# Reshaping an Antibody Interface on a DUF4160 Domain-Containing Protein

## The surface and the starting antibody

The antibody studied here covers a mixed patch on a bacterial DUF4160 domain-containing protein. The patch brings together the target's first few residues, an aromatic-rich loop that runs into a helix, and part of a second helix near the far end of the chain. All structures and outcomes below are computed, not measured: models of each complex were built, and binding effects were predicted by scoring the modelled interfaces.

Target sequence: MPTVLRKNGFRFHFYFADEFEPPHIHVEKGGNGCKFWLQPIGLSRNEGFKQHELNKIYHIIEENHGQLLAAWRTRFGHL

Starting antibody, heavy and light variable domains: VH: QVQLQQSGPELVRPGASVKMSCKASGYTFTGYAMHWVKQRPGQALEWIGMIVPDSGGTTLNQKFRGKATLNVDKSSNTAYMQLSSLTSEDSAVYYCARSDDALDYWGQGTTLTVSS VL: DIQMTQSPASLSASVGETVTITCRASENILDALTWYQQKQGKSPQLLVYNTDKLHEGVPSRFSGSGSGTQFSLKINSLQPEDFGGYFCQHDYVKPFTFGGGTKLEVK

The two are predicted to dock like this:
């Protein structure tokens, strides 16, 4: 699956199994992972990130929201 | 230990249908998409399509629409592919493969021979 | 559909040599390029995903590189078990097409 965005060591990406879900993004760094919904932006699941890291991820998602939604639409064809 | 165990070889006549299976073990079946891939000697592998077992949702390579049908049985952790209206061009090895970020585990393959 | 052009189609090399296999996409696929190994009579095995990420248990002598439309798999210091088939695949947009493959043979 393509990397949609790299920022501050975070990798923003999709999985194949995301095909039929509402728009979201997976984020990984250093063995930790999380999932954020994109409409609206909100944490769905966290595996190992600390709160200050989740706050950074949230702000990156806000700043790049249009790019992330466009990437979703390109890959899966819906919003 | 992740395993994908495919059904045995098939010898069928032109115009028939065949249904092959892929039984998964060693992981949460509903957490990963299942793909099907065709391999004929001397040719590139072809992506047939995938199914997301949790929703039952499928997406196919347009080349295989009307040829292949994908299903799952979540209670038995088994994926199925049916091929219809068989011709000699359908003679191949067919693989199932699961995915998260890539196709990380593959079944052993099912050989289909379409012969008159 | 995005076409994947893989080269060379066949390659002869000796144990201990370093080889490079290339894959070209007909369109920009970002980093959505995966490499598989397939030995004769066996199913494919994942080597490298997302261009340069090694799958668990893959020896560090394998490395992937590239971006956009041009990608390479490099095998440093070939071992006897490295001879066989190699395929690329993209997973950017459907359908997820494969390259034609490279057969790596012992010289």
């Amino acid at each position: 699956m393509p990397t949609v965005l790299r920022k501050n060591g975070f990798r923003f990406h999709f999985y194949f199994a995301d095909e039929f879900e509402p728009p979201h993004i997976h984020v990984e760094k250093g063995g930790n992972g999380c999932k954020f919904w994109l409409q609206p932006i909100g944490l769905s699941r966290n595996e190992g990130f600390k709160q200050h890291e989740l706050n950074k991820i949230y702000h990156i998602i806000e700043e790049n929201h249009g790019q992330l939604l466009a990437a979703w639409r390109t890959r899966f064809g819906h919003l | 230990q992740v395993q994908l165990q495919q059904s045995g070889p098939e010898l069928v006549r032109p115009g028939a249908s065949v249904k092959m299976s892929c039984k998964a073990s060693g992981y949460t079946f509903t957490g990963y998409a299942m793909h099907w891939v065709k391999q004929r000697p001397g040719q590139a592998l072809e992506w047939i399509g995938m199914i997301v077992p949790d929703s039952g949702g499928t997406t196919l390579n347009q080349k295989f629409r009307g040829k292949a049908t994908l299903n799952v049985d979540k209670s038995s952790n088994t994926a199925y592919m049916q091929l219809s209206s068989l011709t000699s061009e359908d003679s191949a090895v067919y693989y199932c493969a699961r995915s998260d970020d890539a196709l990380d585990y593959w079944g052993q393959g099912t050989t289909l021979t379409v012969s008159s | 559909d995005i076409q994947m052009t893989q080269s060379p189609a066949s390659l002869s090399a000796s144990v201990g040599e370093t080889v490079t296999i290339t894959c070209r996409a007909s369109e920009n696929i970002l980093d959505a390029l995966t490499w598989y190994q397939q030995k004769q009579g066996k199913s494919p095995q994942l080597l490298v995903y997302n261009t340069d990420k090694l799958h668990e248990g893959v020896p560090s002598r394998f490395s992937g590189s590239g971006s956009g439309t041009q990608f390479s798999l490099k095998i440093n210091s070939l071992q006897p078990e490295d001879f066989g088939g190699y395929f690329c695949q993209h997973d950017y947009v459907k359908p997820f097409t494969f390259g034609g493959g490279t057969k790596l043979e012992v010289k």

Residues are numbered sequentially along each chain, not by an antibody numbering scheme.

At the centre of the patch is target Phe16, which the starting model surrounds with heavy-chain Ala33, His35, Met50, Ser99 and Leu103 and light-chain Asp91 and Phe96. Polar contacts sit around it. Light-chain Asp31 hydrogen-bonds to target Thr3, light-chain Asn50 to target Met1 and Arg11, and light-chain Lys94 forms a salt bridge with target Glu19. Each variant below is compared with the incumbent, the best design up to that point.

## Heavy-chain T58S

Thr58 lies in CDR-H2, at the rim of the interface, where it only grazed target Phe20. The substitution removes one methyl group and keeps the hydroxyl.

Predicted binding was improved, and T58S became part of the incumbent. Ser58 still made only marginal contact with Phe20, so the contacts do not explain the gain.

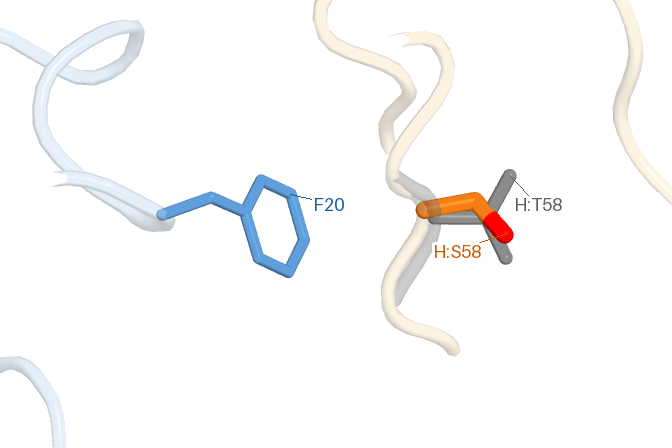
Heavy-chain T58S beside target Phe20, with the old side chain in gray, the new one in orange and the target in blue. Only one of the repeated predictions is pictured each time, with dashes for its possible hydrogen bonds; the text follows the consensus of the predictions, so the two can differ.

## Light-chain D31S

Asp31, in CDR-L1, packed against target Pro2 and Thr3. Its side chain also hydrogen-bonded to both the backbone and the side chain of Thr3. Serine is shorter and uncharged.

The variant scored far below the incumbent and was dropped. The model no longer placed Ser31 reliably against the target. Serine can still hydrogen-bond, so the loss probably reflects the missing carboxylate or its reach.

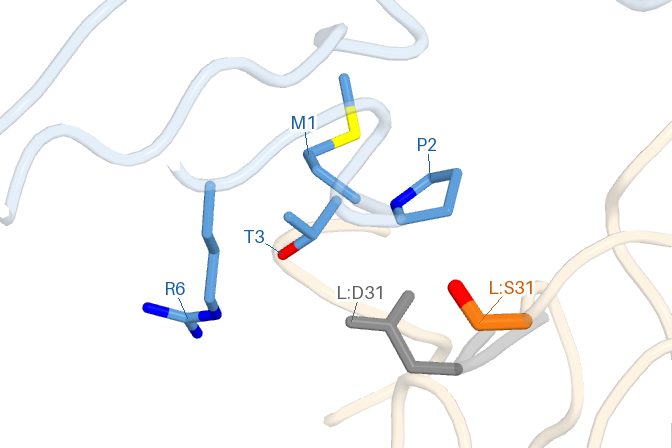
Light-chain D31S, shown with target Met1, Pro2, Thr3 and Arg6.

## Heavy-chain V52A

Val52, in CDR-H2, packed on target Ala17 and Phe20. Alanine keeps the nonpolar character but gives up most of the bulk.

The modelled interface deteriorated sharply, with no dependable position for Ala52, and the incumbent stood. A likely reason is that alanine is too small to replace valine's hydrophobic contact here.

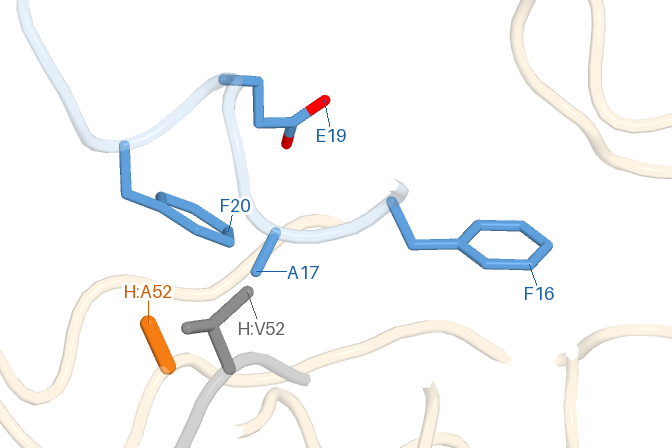
Heavy-chain V52A, shown with target Phe16, Ala17, Glu19 and Phe20.

## Heavy-chain A33V

Ala33, in CDR-H1, packed on target Phe16. Valine adds a modest amount of branched, nonpolar bulk.

This variant was predicted to bind more tightly, and A33V was carried forward. Val33 kept its contact with Phe16 and added one with target Ala17, while neighbouring Val52 lost its own contact with Ala17. The extra hydrophobic surface plausibly helped.

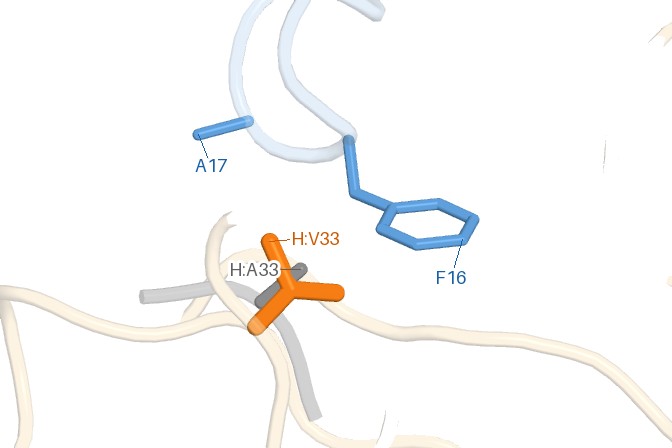
Heavy-chain A33V, shown with target Phe16 and Ala17.

## Heavy-chain S58L/T59K with light-chain A32Y/V93D

Four positions changed together. In the heavy chain, Ser58 grazed target Phe20, and Thr59 packed on target Glu19 and Phe20. In the light chain, Ala32 packed on target Pro2, and Val93 on target Thr74.

Affinity was expected to fall steeply, and the incumbent was kept. None of the four new residues had a trustworthy placement. The set brought in added bulk and new charges, but the result cannot be assigned to any one member.

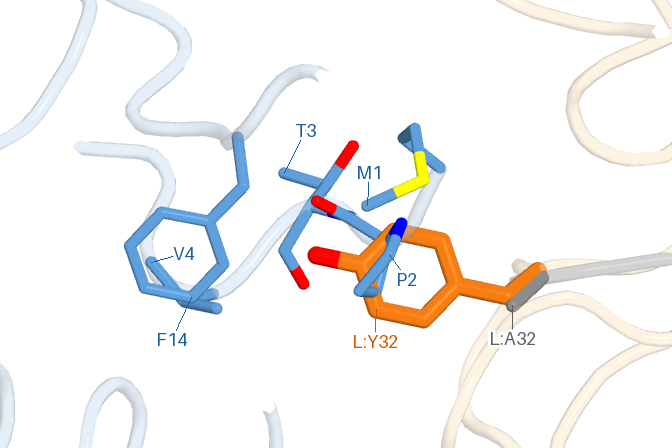
Light-chain A32Y, laid onto the earlier design's pose, with target Met1, Pro2, Thr3, Val4 and Phe14.

## Light-chain T51N

Thr51, in CDR-L2, had no steady contact with the target. Asparagine is also polar and uncharged.

Predicted binding was essentially unchanged, so the substitution was not adopted. Asn51 made no steady contact either, which fits a position outside the working interface.

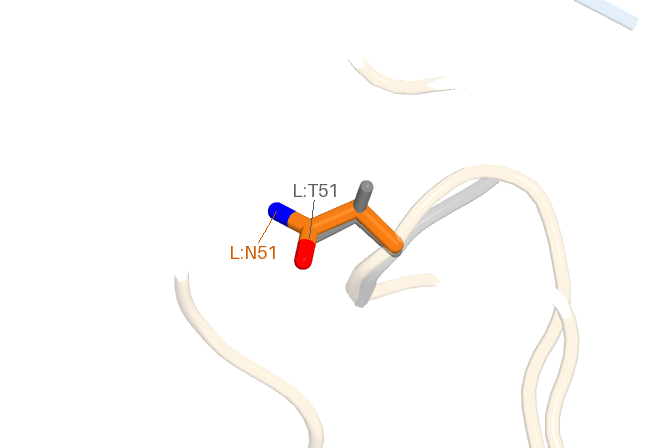
Light-chain T51N, with no target residue close enough to be drawn.

## Heavy-chain V33T/S99F/D100V with light-chain Y92W

In the heavy chain, Val33 packed on target Phe16 and Ala17, Ser99 packed on Phe16, and Asp100 shared a backbone-to-backbone hydrogen bond with Phe16. Light-chain Tyr92 packed on target Pro2 and Thr74.

The variant scored far below the incumbent and was rejected, although some contacts grew. Trp92 reached target Phe14 and Arg75 as well as Pro2 and Thr74, and its backbone hydrogen-bonded to Arg75. Against that, the Asp100 backbone bond disappeared, and heavy-chain His35 and Met50 lost their packing on Phe16. The combination may have disturbed the packing around Phe16, but no single substitution can be blamed.

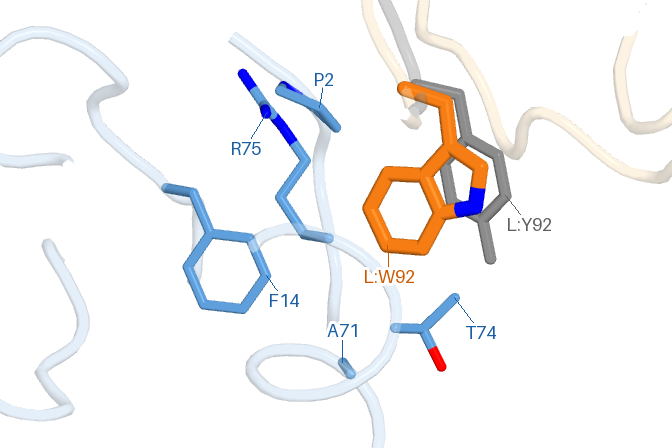
Light-chain Y92W, shown with target Pro2, Phe14, Ala71, Thr74 and Arg75.

## Light-chain Y92Q

Here position 92 changed alone. Tyr92, in CDR-L3, packed on target Pro2 and Thr74; glutamine is polar and has no ring.

The variant was predicted to bind more weakly, and the incumbent remained. Gln92 still packed on Pro2 but lost Thr74, consistent with the aromatic ring having supplied useful contact surface.

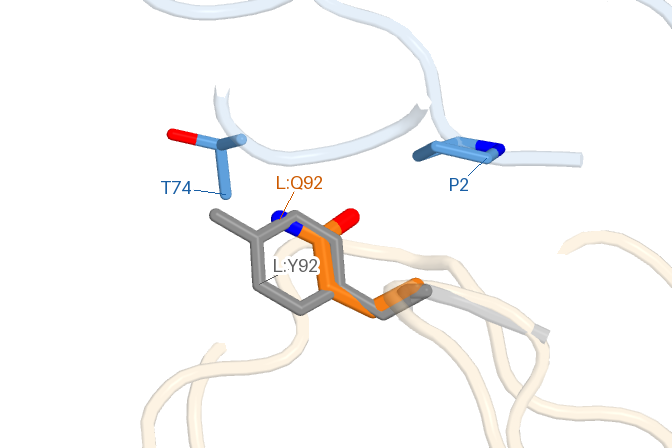
Light-chain Y92Q, shown with target Pro2 and Thr74.

## Light-chain N50F

Asn50, in CDR-L2, hydrogen-bonded to target Arg11. Phenylalanine is larger, and its side chain cannot form that bond.

A large drop in affinity was expected, and the substitution was set aside. Phe50 had no reliable pose. Exchanging a polar side chain for a bulky nonpolar one beside a charged arginine is the probable cause.

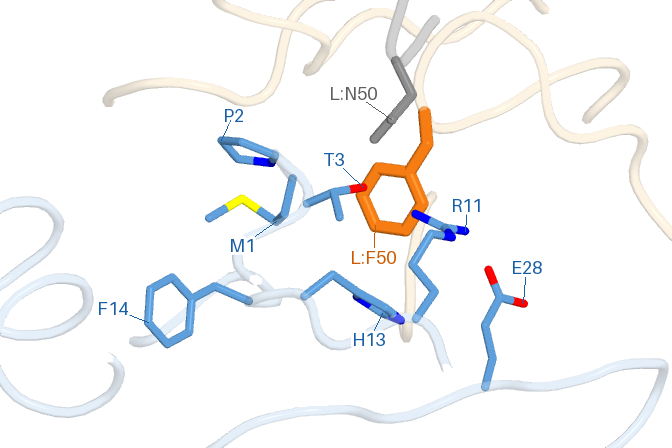
Light-chain N50F, shown with target Met1, Pro2, Thr3, Arg11, His13, Phe14 and Glu28.

## Heavy-chain G57D with light-chain D31G/Y92F/F96Y

Heavy-chain Gly57 only skimmed target Phe20. In the light chain, Asp31 held Thr3 through packing and hydrogen bonds, Tyr92 packed on target Pro2 and Thr74, and Phe96 packed on target Phe16 and Arg75.

The modelled interface was far worse than the incumbent's, which was retained. Asp57 gained packing on Phe20, but Gly31 lost every contact with Thr3. Phe92 exchanged Pro2 for Arg75, and Tyr96 kept only Phe16. Losing the Asp31 side chain may have contributed, though the four changes cannot be separated.

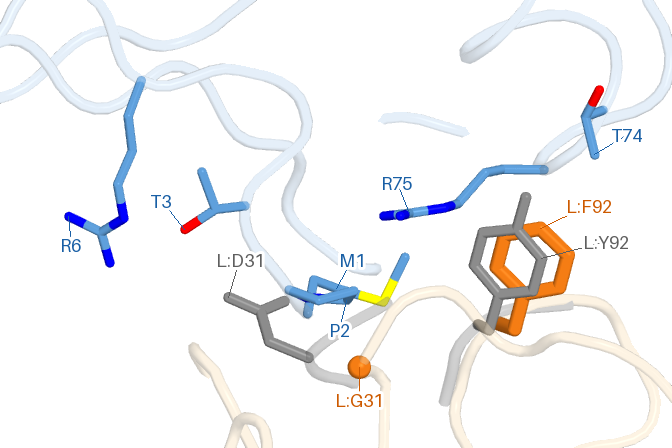
Light-chain Y92F and D31G, shown with target Met1, Pro2, Thr3, Arg6, Thr74 and Arg75.

## Heavy-chain D100S/D101S/A102Y with light-chain F96L

Three neighbours in CDR-H3 changed along with one light-chain residue. Asp100 shared a backbone hydrogen bond with target Phe16. Asp101 bonded to target Met1 through both backbone and side chain, packed on target Tyr15 and formed a salt bridge with target Arg11. Ala102 hardly met Phe16, and light-chain Phe96 packed on Phe16 and Arg75.

This variant scored above the incumbent, and all four substitutions were carried forward. The backbone bonds to Phe16 and Met1 persisted. Ser100 packed on Tyr15, Ser101 on Met1 and Tyr15, and Leu96 on Phe16 alone. The salt bridge to Arg11 was lost, so it was evidently not essential in this combination. Which substitution brought the gain remains unresolved.

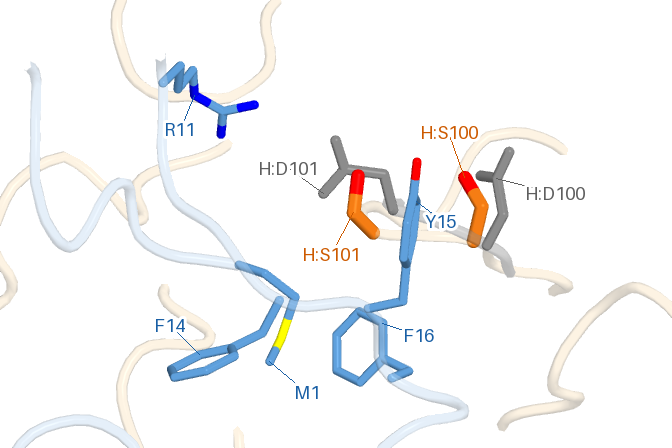
Heavy-chain D101S and D100S, shown with target Met1, Arg11, Phe14, Tyr15 and Phe16.

## Heavy-chain H35P/Y102P with light-chain L30R/Y92F

Heavy-chain His35 packed on target Phe16, while Tyr102 hardly reached it. In the light chain, Leu30 packed on target Pro2, and Tyr92 on Pro2 and Thr74.

Predicted binding was greatly reduced, and the incumbent was unchanged. No replacement could be positioned with confidence. Two prolines and a new positive charge arrived together, so the cause cannot be isolated.

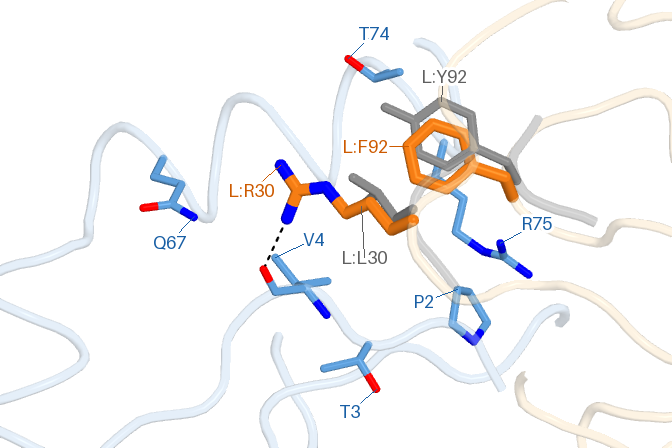
Light-chain Y92F and L30R, shown with target Pro2, Thr3, Val4, Gln67, Thr74 and Arg75.

## Heavy-chain H35I/S100V/S101I with light-chain L96M

His35 and light-chain Leu96 both packed on target Phe16. Ser100 packed on target Tyr15 and shared a backbone hydrogen bond with Phe16; Ser101 packed on Met1 and Tyr15 and bonded to Met1 through its backbone.

The variant was predicted to bind much more weakly and was discarded. None of the new side chains had a dependable pose. Replacing two small polar residues in CDR-H3 with branched nonpolar ones may have contributed, but the test was a joint one.

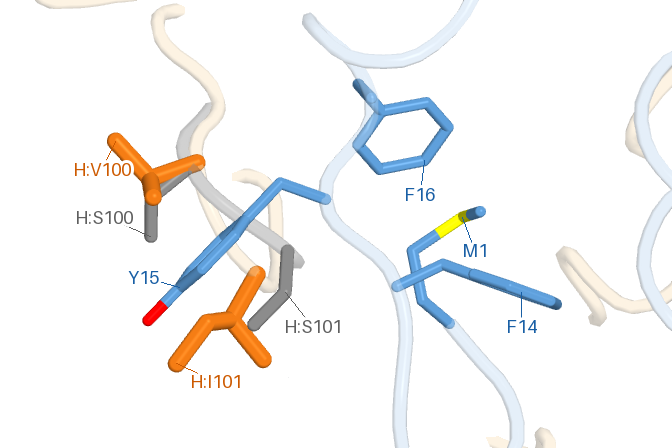
Heavy-chain S101I and S100V, laid onto the earlier design's pose, with target Met1, Phe14, Tyr15 and Phe16.

## Heavy-chain V33L

Val33 packed on target Phe16 and Ala17. Leucine is also nonpolar but slightly larger.

The modelled interface deteriorated severely, and valine stayed. Leu33 could not be placed reliably. Since hydrophobicity was preserved, the difference in size or shape is the likelier problem.

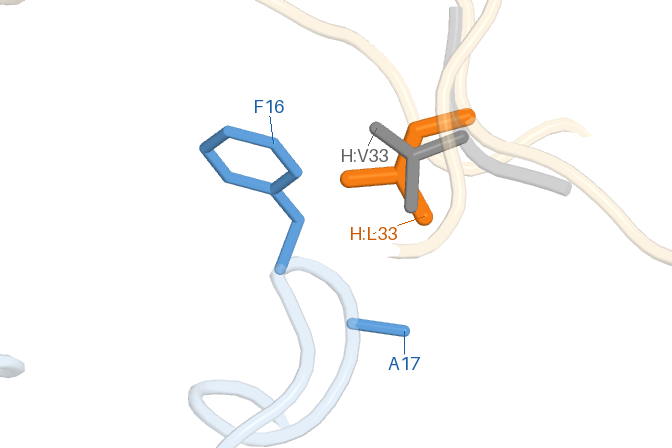
Heavy-chain V33L, shown with target Phe16 and Ala17.

## Light-chain D31Q

Asp31 still packed on target Thr3 and hydrogen-bonded to its backbone and side chain. Glutamine is polar and longer, but neutral.

The variant fell far short of the incumbent, which kept its aspartate. Gln31 merely brushed target Pro2, and Leu30 and Asn50 in the light chain lost contacts with Pro2 and Met1. New contacts from heavy-chain Tyr102 to Met1 did not compensate. As with serine, polarity without the negative charge appeared insufficient.

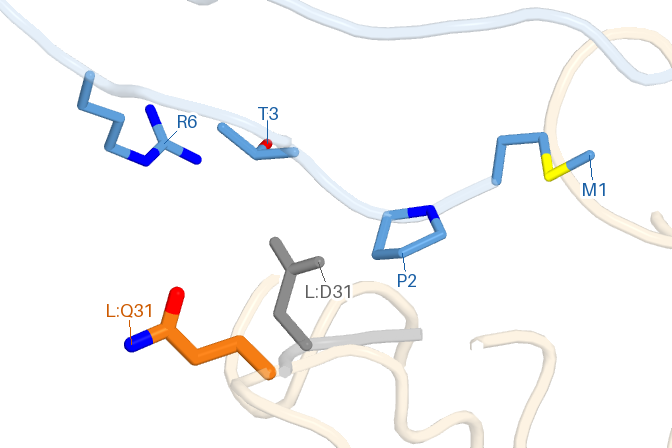
Light-chain D31Q, shown with target Met1, Pro2, Thr3 and Arg6.

## Heavy-chain G57I

Gly57, in CDR-H2, only skimmed target Phe20. Isoleucine adds a sizeable nonpolar side chain.

The variant scored below the incumbent and was not adopted. Ile57 did pack on Phe20, but heavy-chain Val52 lost Ala17 and Thr59 lost Glu19. The added bulk probably cost more in neighbouring contacts than it gained.

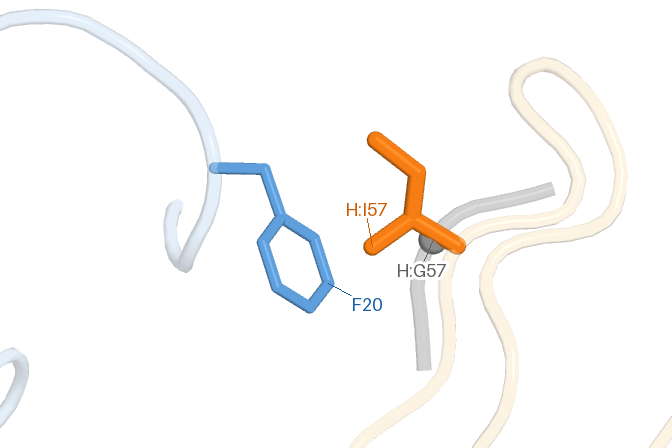
Heavy-chain G57I, shown with target Phe20.

## The final design

The overall best design carries T58S, A33V, D100S, D101S and A102Y in the heavy chain and F96L in the light chain. It scored far above the starting antibody, with a confidently modelled interface. Whether it binds in reality is unknown.

Final antibody, heavy and light variable domains: VH: QVQLQQSGPELVRPGASVKMSCKASGYTFTGYVMHWVKQRPGQALEWIGMIVPDSGGSTLNQKFRGKATLNVDKSSNTAYMQLSSLTSEDSAVYYCARSSSYLDYWGQGTTLTVSS VL: DIQMTQSPASLSASVGETVTITCRASENILDALTWYQQKQGKSPQLLVYNTDKLHEGVPSRFSGSGSGTQFSLKINSLQPEDFGGYFCQHDYVKPLTFGGGTKLEVK

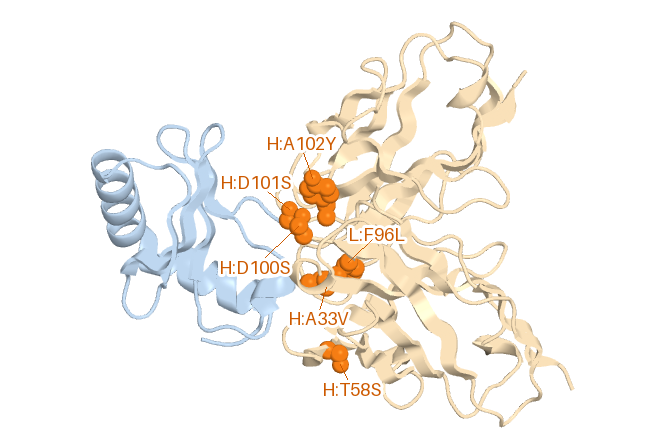
The whole final complex, with the target in pale blue, the binder in pale orange and the side chains that differ from the start as orange spheres.

## What this target wants from a binder

The predictions favor a close nonpolar fit around target Phe16 and Ala17. Heavy-chain position 33 preferred valine to alanine or leucine, and position 52 needed more bulk than alanine. Next to target Thr3, light-chain position 31 favored aspartate: serine and glutamine alone were both far worse, as was a combination containing glycine. Light-chain position 50 favored polar asparagine, near target Met1 and Arg11, over phenylalanine. Position 92 favored tyrosine over glutamine beside Pro2 and Thr74, while its other aromatic replacements were tested only in combinations.

Serines at heavy-chain 100 and 101 and leucine at light-chain 96 were compatible with better predicted binding, but their separate effects are unknown. The same doubt covers heavy-chain 35, where both replacements of histidine came in failing groups.

What the predictions advise against is bulk that displaces neighbours, as at heavy-chain 57, and the loss of a well-placed polar group. A new contact is worth having only if the surrounding ones survive it.